The target was the restriction endonuclease type IV Mrr domain-containing protein from Heimdallarchaeum, possibly a single domain of it.

Target sequence: MRPMEAKQVLRDQFNERKLNISENVRIRMGRKDYRVDFYLKDYKIGIITLDWNRTIPVSKILQLERVKQALKLKKLILVCNSISENAKEFLTYRNQINIQVVHSSEIEKLERKIDDFVS

Starting minibinder sequence: ESAERRVERIFEKYDDDQFFDVFSEIYDEFFDDDEDEEVPEEFGRIPLEWMRAERRGRLSERERERLKRRMQRRLLRVVRRALAALARRRARQ

Structure prediction before any mutation:
Amino acid sequence: MRPMEAKQVLRDQFNERKLNISENVRIRMGRKDYRVDFYLKDYKIGIITLDWNRTIPVSKILQLERVKQALKLKKLILVCNSISENAKEFLTYRNQINIQVVHSSEIEKLERKIDDFVS
Amino acid sequence: ESAERRVERIFEKYDDDQFFDVFSEIYDEFFDDDEDEEVPEEFGRIPLEWMRAERRGRLSERERERLKRRMQRRLLRVVRRALAALARRRARQ
Repeated sequence: MRPMEAKQVLRDQFNERKLNISENVRIRMGRKDYRVDFYLKDYKIGIITLDWNRTIPVSKILQLERVKQALKLKKLILVCNSISENAKEFLTYRNQINIQVVHSSEIEKLERKIDDFVS
Repeated sequence: ESAERRVERIFEKYDDDQFFDVFSEIYDEFFDDDEDEEVPEEFGRIPLEWMRAERRGRLSERERERLKRRMQRRLLRVVRRALAALARRRARQ
């Protein structure tokens, strides 16, 4: 399943659960605009889908940390194809930033995790 | 304003334990958020090297300051190379 297809699965789940969500939330930081695909206000959870063919690097993870801070999120979930080995190492040792990677091929795991967060 | 001044200002904005905030702000200041943009590999390695140094043990204040200054010089070199590469591409177009 590609990240864009996983986005539709998530939208359907949020609607079924009648969650208070905002879609395509934009935030400007410096000279750049960023988009958070889903923002679950009641839980301060942001979800970003990146449909990149190449692996997501550490620099992108750090940029997403700034997005998380700017929106005062408790958790940011990145849905993507894959992250680099360096990004995996970075997230392992810096787990306090509360950025979680979910591979789009494993979207069922995210569905279960969202059930846990909202319960 | 020069790249050096912009980098220095970002470093002055944050406390010594906020290196990742410095790195993230430098990335936002000088690099585009685009799948096709080639961010230099050196740039991505710097935050990992900082993290590994911290994990090995508690650094003395002097050791941390030396590491911070070394990383600042490396970041400035990477930024300067990226700006020079951008300028060369624009001159060819």

All structures and effects described here were computed, by comparing predicted interfaces, and none was measured.

The first round introduced F31E and D33N into the binder loop between helices 2 and 3. The backbone of F31 had hydrogen-bonded to target K32, and D33 had formed a salt bridge with target K60. The predicted effect on binding was strongly detrimental, and the starting design remained the incumbent. The variant could not be placed reliably on the target. Losing the charge opposite K60, or an aromatic side chain that shaped the loop, may have been responsible.

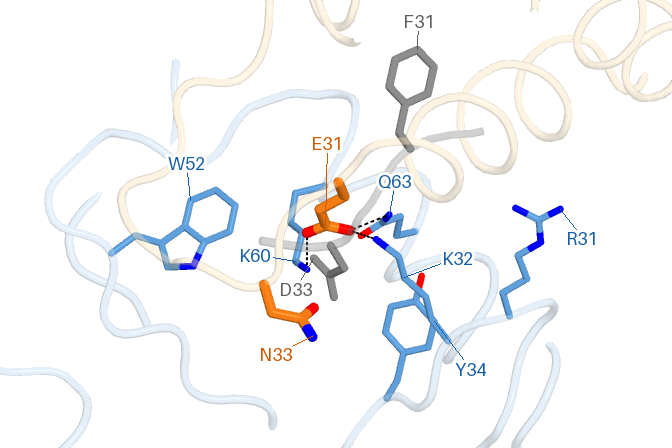
F31E and D33N beside target K32, W52 and K60, with old side chains in gray, new ones in orange and target residues in blue. Dashes in these pictures mark polar contacts in a single prediction; the text goes by what most predictions agree on, which may be fewer bonds.

Round 2 paired D28H in helix 2 with R55F in helix 3. D28 had hydrogen-bonded to target Y34 and Q63 and formed a salt bridge with R66, while R55 lay against target Y93. The prediction was a probable impairment, and the pair was dropped. No dependable binding mode emerged. Histidine lacks the negative charge that complemented R66, although R55F could also have contributed.

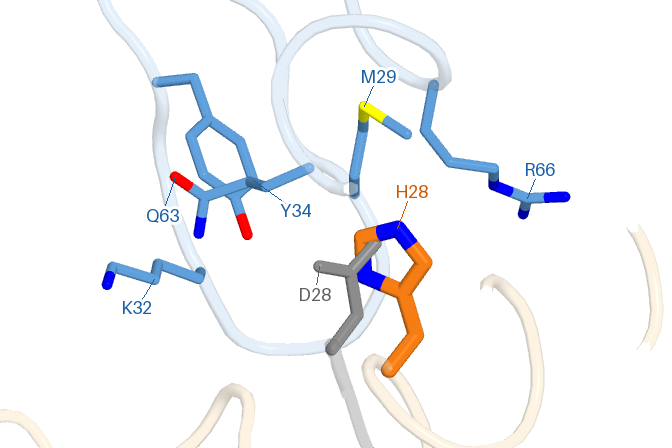
D28H with target Y34, Q63 and R66.

Round 3 combined E25L and E35D. In helix 2, E25 had only grazed target R66, whereas the loop residue E35 rested on target W52 and made hydrogen bonds involving the backbone with N53 and R54. With these mutations, recognition of the target was expected to deteriorate, so neither was kept. The position of the binder became uncertain. Aspartate preserves the charge but may have been too short for the contacts of E35.

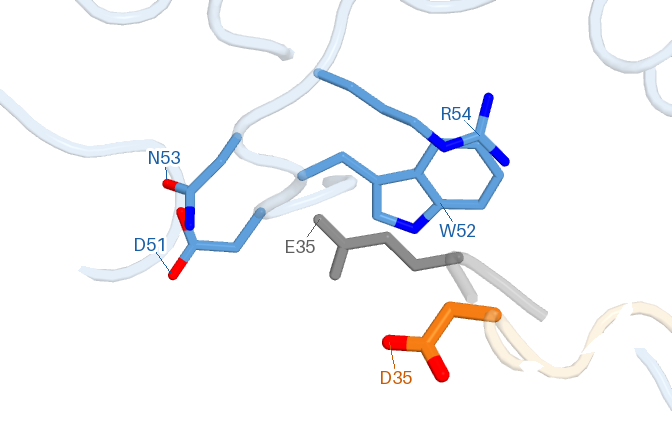
E35D near target W52, N53 and R54, with the variant laid onto the earlier design's pose.

In round 4, E25M altered the same marginal contact with target R66, and P47N replaced a helix 3 proline that had nestled against target V58 and L62. The computed effect was severely detrimental, and the incumbent stood. No trustworthy complex was obtained. A polar amide is a poor partner for two aliphatic side chains, which made P47N a plausible, though not isolated, cause.

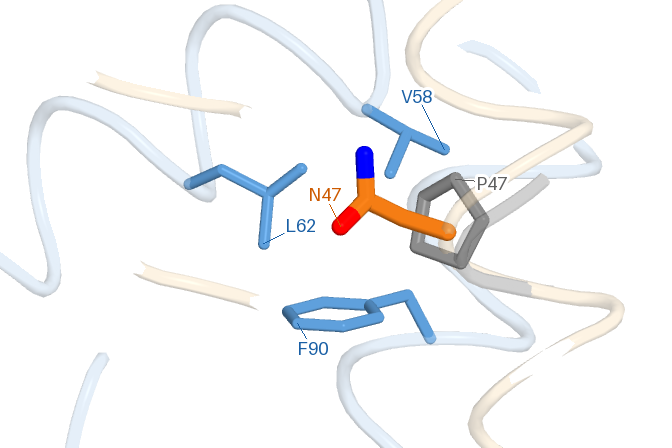
P47N with target V58, L62 and F90.

Round 5 tested D28E alone, lengthening the acid that had engaged target Y34, Q63 and R66. The prediction was a probable wash, and aspartate was retained. Glutamate kept the salt bridge to R66, leaned on Q63 and made a backbone hydrogen bond to K32, but the hydrogen bonds to Y34 and Q63 disappeared. Binder S24 also lost its hydrogen bond to the backbone of target L62, while binder M51 reached target R94. The preserved charge may explain why this rearrangement was tolerated.

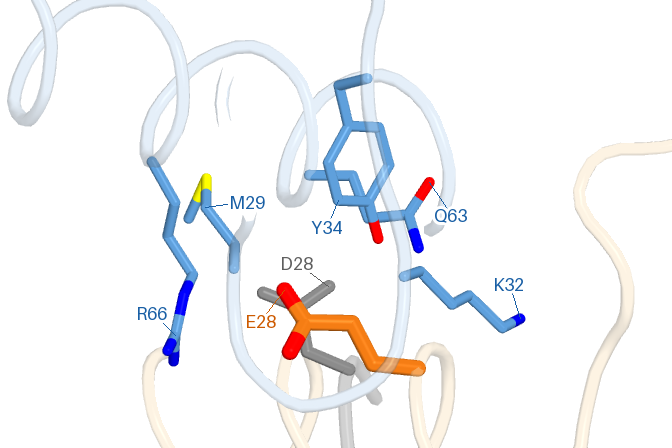
D28E among target K32, Y34, Q63 and R66.

Round 6 made E29Q in helix 2, where the glutamate had hydrogen-bonded through its backbone to target R31. Recognition was predicted to continue essentially unaltered, and the mutation was not adopted. Glutamine made the same bond, as would be expected of a contact that did not rely on side-chain charge.

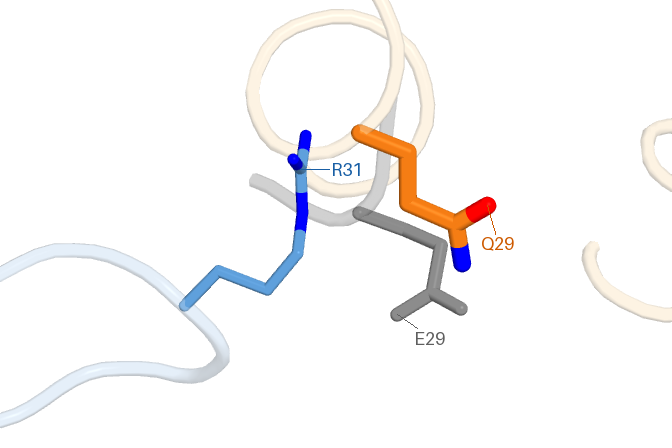
E29Q beside target R31.

Round 7 introduced F23K at a helix 2 position that had been in contact with target L62. The modelled effect on binding was strongly detrimental, and phenylalanine stayed. This single change left the binder without a credible placement. Lysine probably brought a charge into a nonpolar environment, and may also have disturbed the packing of the binder's own helices.

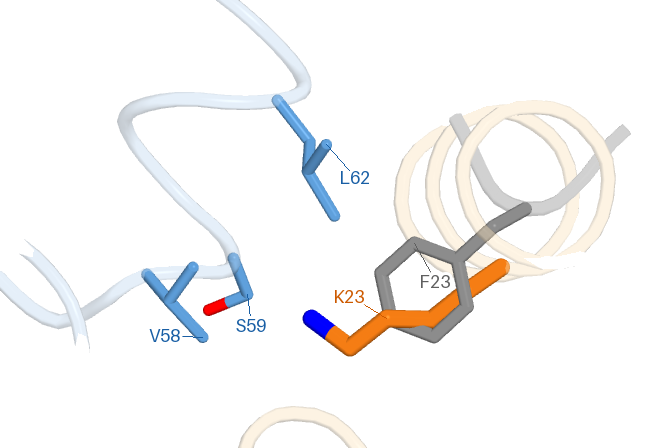
F23K with target V58, S59 and L62.

Round 8 combined D28N, E35G, P47L and M51F. D28 had bonded to target Y34, Q63 and R66, and E35 to the stretch from W52 to R54. In helix 3, P47 had covered target V58 and L62, and M51 had lain against E89, F90 and Y93. The set was predicted to be a probable impairment and was discarded. The binding mode was unresolved, and the removal of two acids could not be separated from the enlargement of two nonpolar residues.

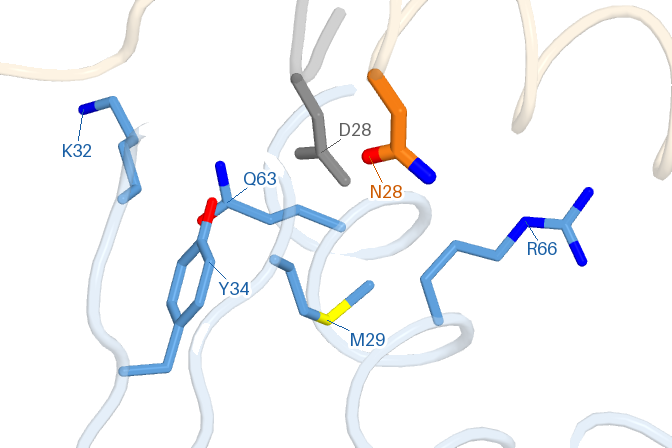
D28N with target Y34, Q63 and R66.

Round 9 comprised S24D, E25P, E35I and L48G. S24 had sat against target L62 and R66, hydrogen-bonding to the backbone of L62, and E25 had skimmed R66. E35 had contacted target W52 to R54, and L48 had rested on target N86 and F90. Recognition was expected to deteriorate sharply, leaving the incumbent unchanged. No reliable complex resulted. Proline and glycine both tend to destabilize helices, and glycine also removed a hydrophobic contact, so several explanations were available.

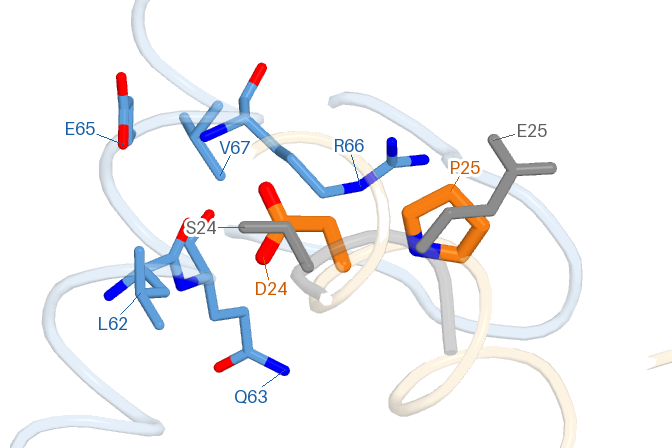
S24D and E25P near target L62, Q63 and R66, with the variant laid onto the earlier design's pose.

In round 10, D28Y and D33Y replaced the aspartates that had formed salt bridges with target R66 and K60, respectively. The predicted effect was detrimental, and both aspartates were kept. The variant found no convincing position on the target. Bulky, neutral rings presumably suited this basic surface less well than small acids.

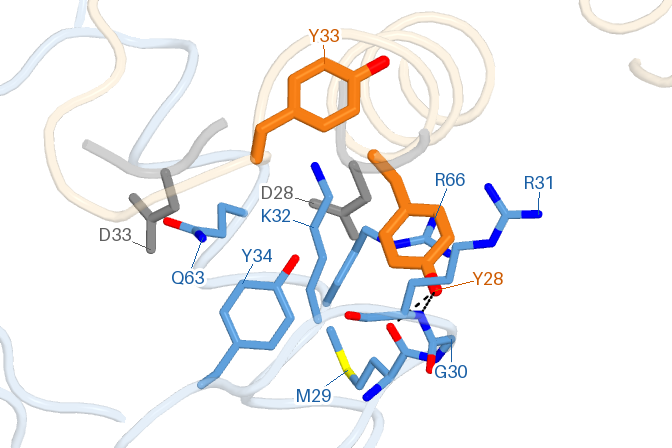
D28Y and D33Y with target R31, K32, Y34, Q63 and R66.

Round 11 joined E29R to the loop mutation D32H. E29 had made its backbone hydrogen bond to target R31, and D32 had only brushed target K32. The prediction was again a probable wash, and the incumbent was retained. Both new residues made only glancing contact with those same partners, while binder Y27 gained a backbone hydrogen bond to K32. These peripheral acids therefore appeared dispensable.

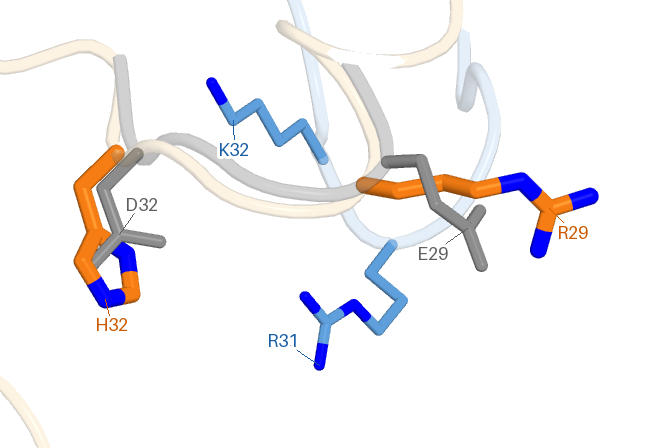
E29R and D32H beside target R31 and K32.

Round 12 made F20Y in helix 2, where the ring had packed against target L62, F90 and R94. Recognition was predicted to improve, and this variant became the incumbent. Tyrosine kept the same partners. Its hydroxyl may have suited the edge of a hydrophobic patch bordered by arginine, but no new hydrogen bond appeared, and the contacts did not explain the gain.

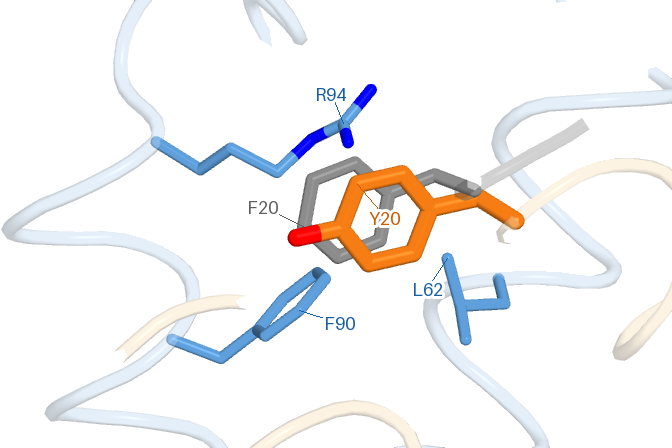
F20Y against target L62, F90 and R94.

Round 13 applied F23W, E37K, P47R and L48I. In the incumbent, F23 had contacted target S59 and L62, and E37 had been at the fringe of R54. P47 had lain on target V58 and L62, and L48 on N86, E89 and F90. The computed effect was detrimental, and none was carried forward. W23 kept its partners, K37 made no lasting contact, R47 retained only L62, and I48 moved to V58, L62 and F90. Binder E41 picked up target P57 and V58, but binder Y20 left L62, F90 and R94 for R66. The larger side chains may have shifted the binder and pulled Y20 off its patch.

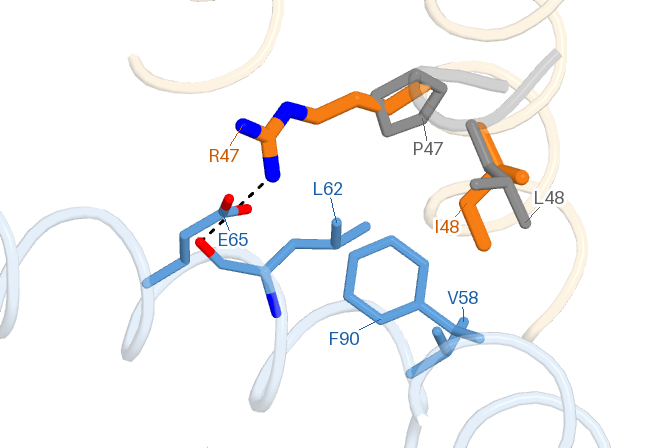
L48I and P47R with target V58, L62, E65 and F90, with the old binder laid onto the new pose.

Round 14 tested F30L in helix 2, at a residue that had scarcely reached target R31. The prediction was a probable impairment, so phenylalanine remained. Leucine had no persistent contact with the target, although binder S24 gained a hydrogen bond to target R66 and binder D33 settled against target W52. These changes did not account for the loss; the ring may have supported the binder's own structure.

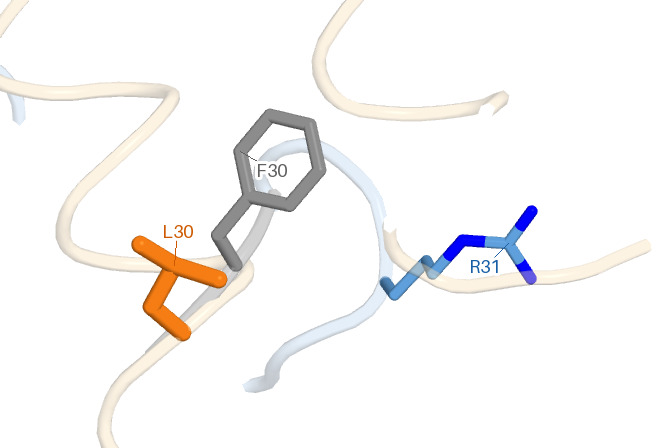
F30L near target R31.

Round 15 brought together F19Y, S24A and Y27F in helix 2 and M51A in helix 3. F19 had made no consistent contact, S24 had touched target R66, Y27 had lain on S59 and Q63, and M51 on F90 and Y93. Recognition was expected to improve, and all four passed into the new incumbent. Y19 stayed clear of the target, A24 contacted both L62 and R66, F27 kept its partners, and A51 met F90 and R94. Target R66 gained a hydrogen bond from binder Y14 and salt bridges from binder D21 and E25, while binder F23 and F43 lost their contacts. The smaller residues may have let the helices seat differently around R66, but no mutation could be credited individually.

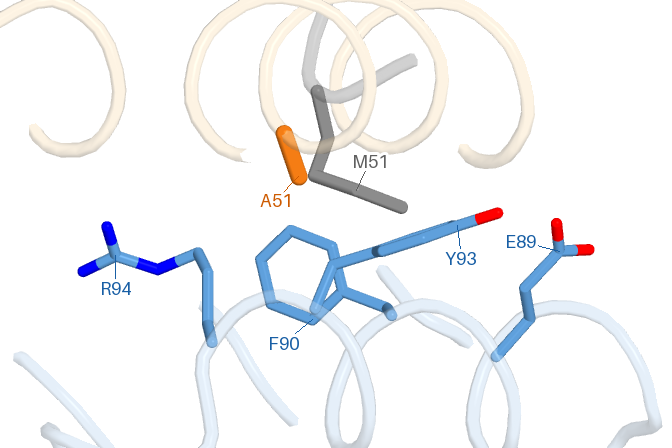
M51A with target E89, F90, Y93 and R94.

Round 16 made E12A in helix 1, at a position with no sustained contact with the target. The predicted effect on binding was neutral, and the incumbent was kept. Alanine likewise stayed out of the interface, which probably explained the indifference.

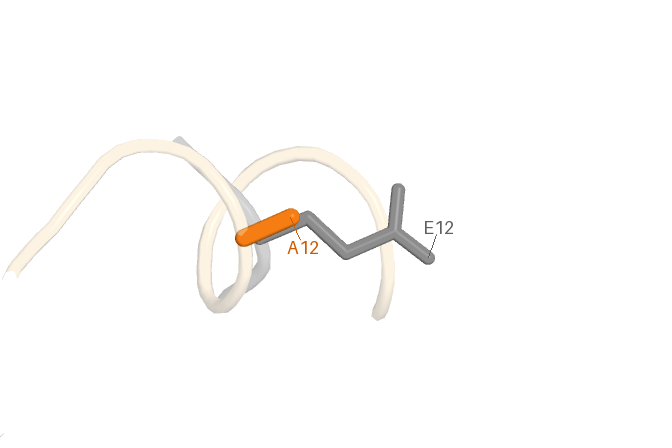
E12A, with no target residue close enough to be drawn.

Round 17 paired E25I with R52E. In the incumbent, E25 had formed a salt bridge with target R66, and R52 in helix 3 had formed one with target E89 while lying against Y93. The pair was predicted to be a probable impairment and was set aside. I25 still touched R66 and E52 still touched Y93, but both salt bridges were gone, as was the hydrogen bond from binder Y14 to R66. Binder F43 regained target S59. Lost charge pairing, perhaps with repulsion between the new glutamate and E89, was the likely cause.

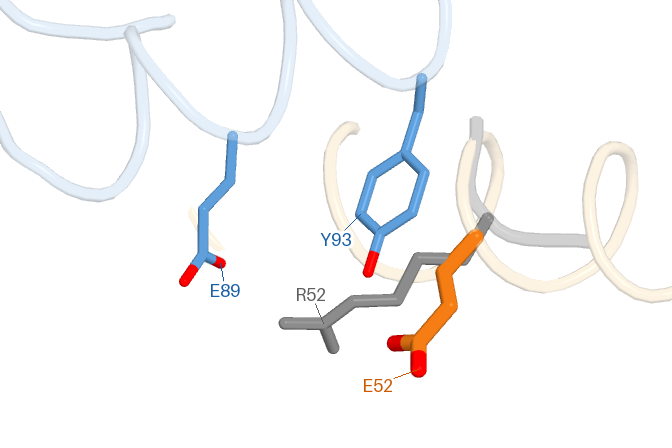
R52E beside target E89 and Y93.

Round 18 introduced P40L and R56E in helix 3, where neither original residue had maintained contact with the target. Recognition was predicted to improve greatly, and the variant became the incumbent. L40 packed against target P57, whereas E56 remained outside the interface. Binder F43 contacted target S59, binder R52 hydrogen-bonded to target Y93, and binder D33 gave up packing on target K32 and K60 for W52. Leucine probably added hydrophobic contact and may have regularized the helix, while R56E made the binder more negative toward a largely basic site. Their contributions were not separated.

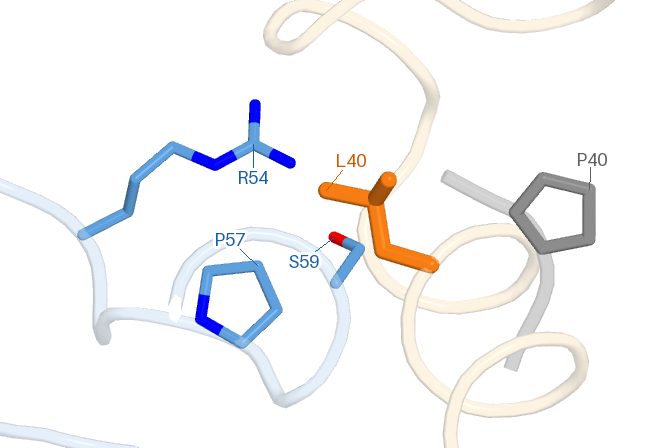
P40L with target R54, P57 and S59.

The best design overall was this last incumbent, which carried F19Y, F20Y, S24A, Y27F, P40L, M51A and R56E. Its interface was modelled with confidence, and it was predicted to bind far better than the starting design.

Final sequence: ESAERRVERIFEKYDDDQYYDVFAEIFDEFFDDDEDEEVLEEFGRIPLEWARAEREGRLSERERERLKRRMQRRLLRVVRRALAALARRRARQ

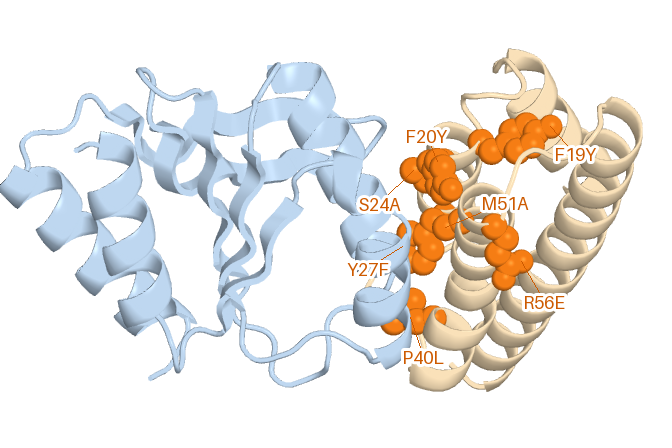
The whole final complex, with the target in pale blue, the binder in pale orange and side chains that differ from the start as orange spheres.

Taken together, the predictions favored a binder that covered target P57, V58, L62, F90 and Y93 with closely fitting, mostly nonpolar side chains. These were tyrosine at binder position 20, leucine at 40 and 48, proline at 47 and alanine at 24 and 51, with phenylalanine at 27 and 43 lying over target S59. Of the adopted mutations, only F20Y was tested alone, so the others were supported only as groups.

Around this center, the predictions favored complementary charge: an acid at binder position 21 for target R66, assisted by binder Y14 and perhaps E25, an acid at 33 for target K60, and arginine at 52 for target E89 and Y93. Binder D28 and E35 ended with only backbone hydrogen bonds, yet the sole replacement tolerated at either position was D28E, the others having come in combinations. Positions 12, 29 and 32 appeared permissive.

The predictions argued against lysine at binder position 23 and leucine at 30, even though neither native phenylalanine was a principal contact in the final complex. With less certainty, because the mutations came in groups, they also disfavored replacing P47, putting proline or glycine within the contacting helices, and removing or reversing the charges that faced target K60, R66 and E89.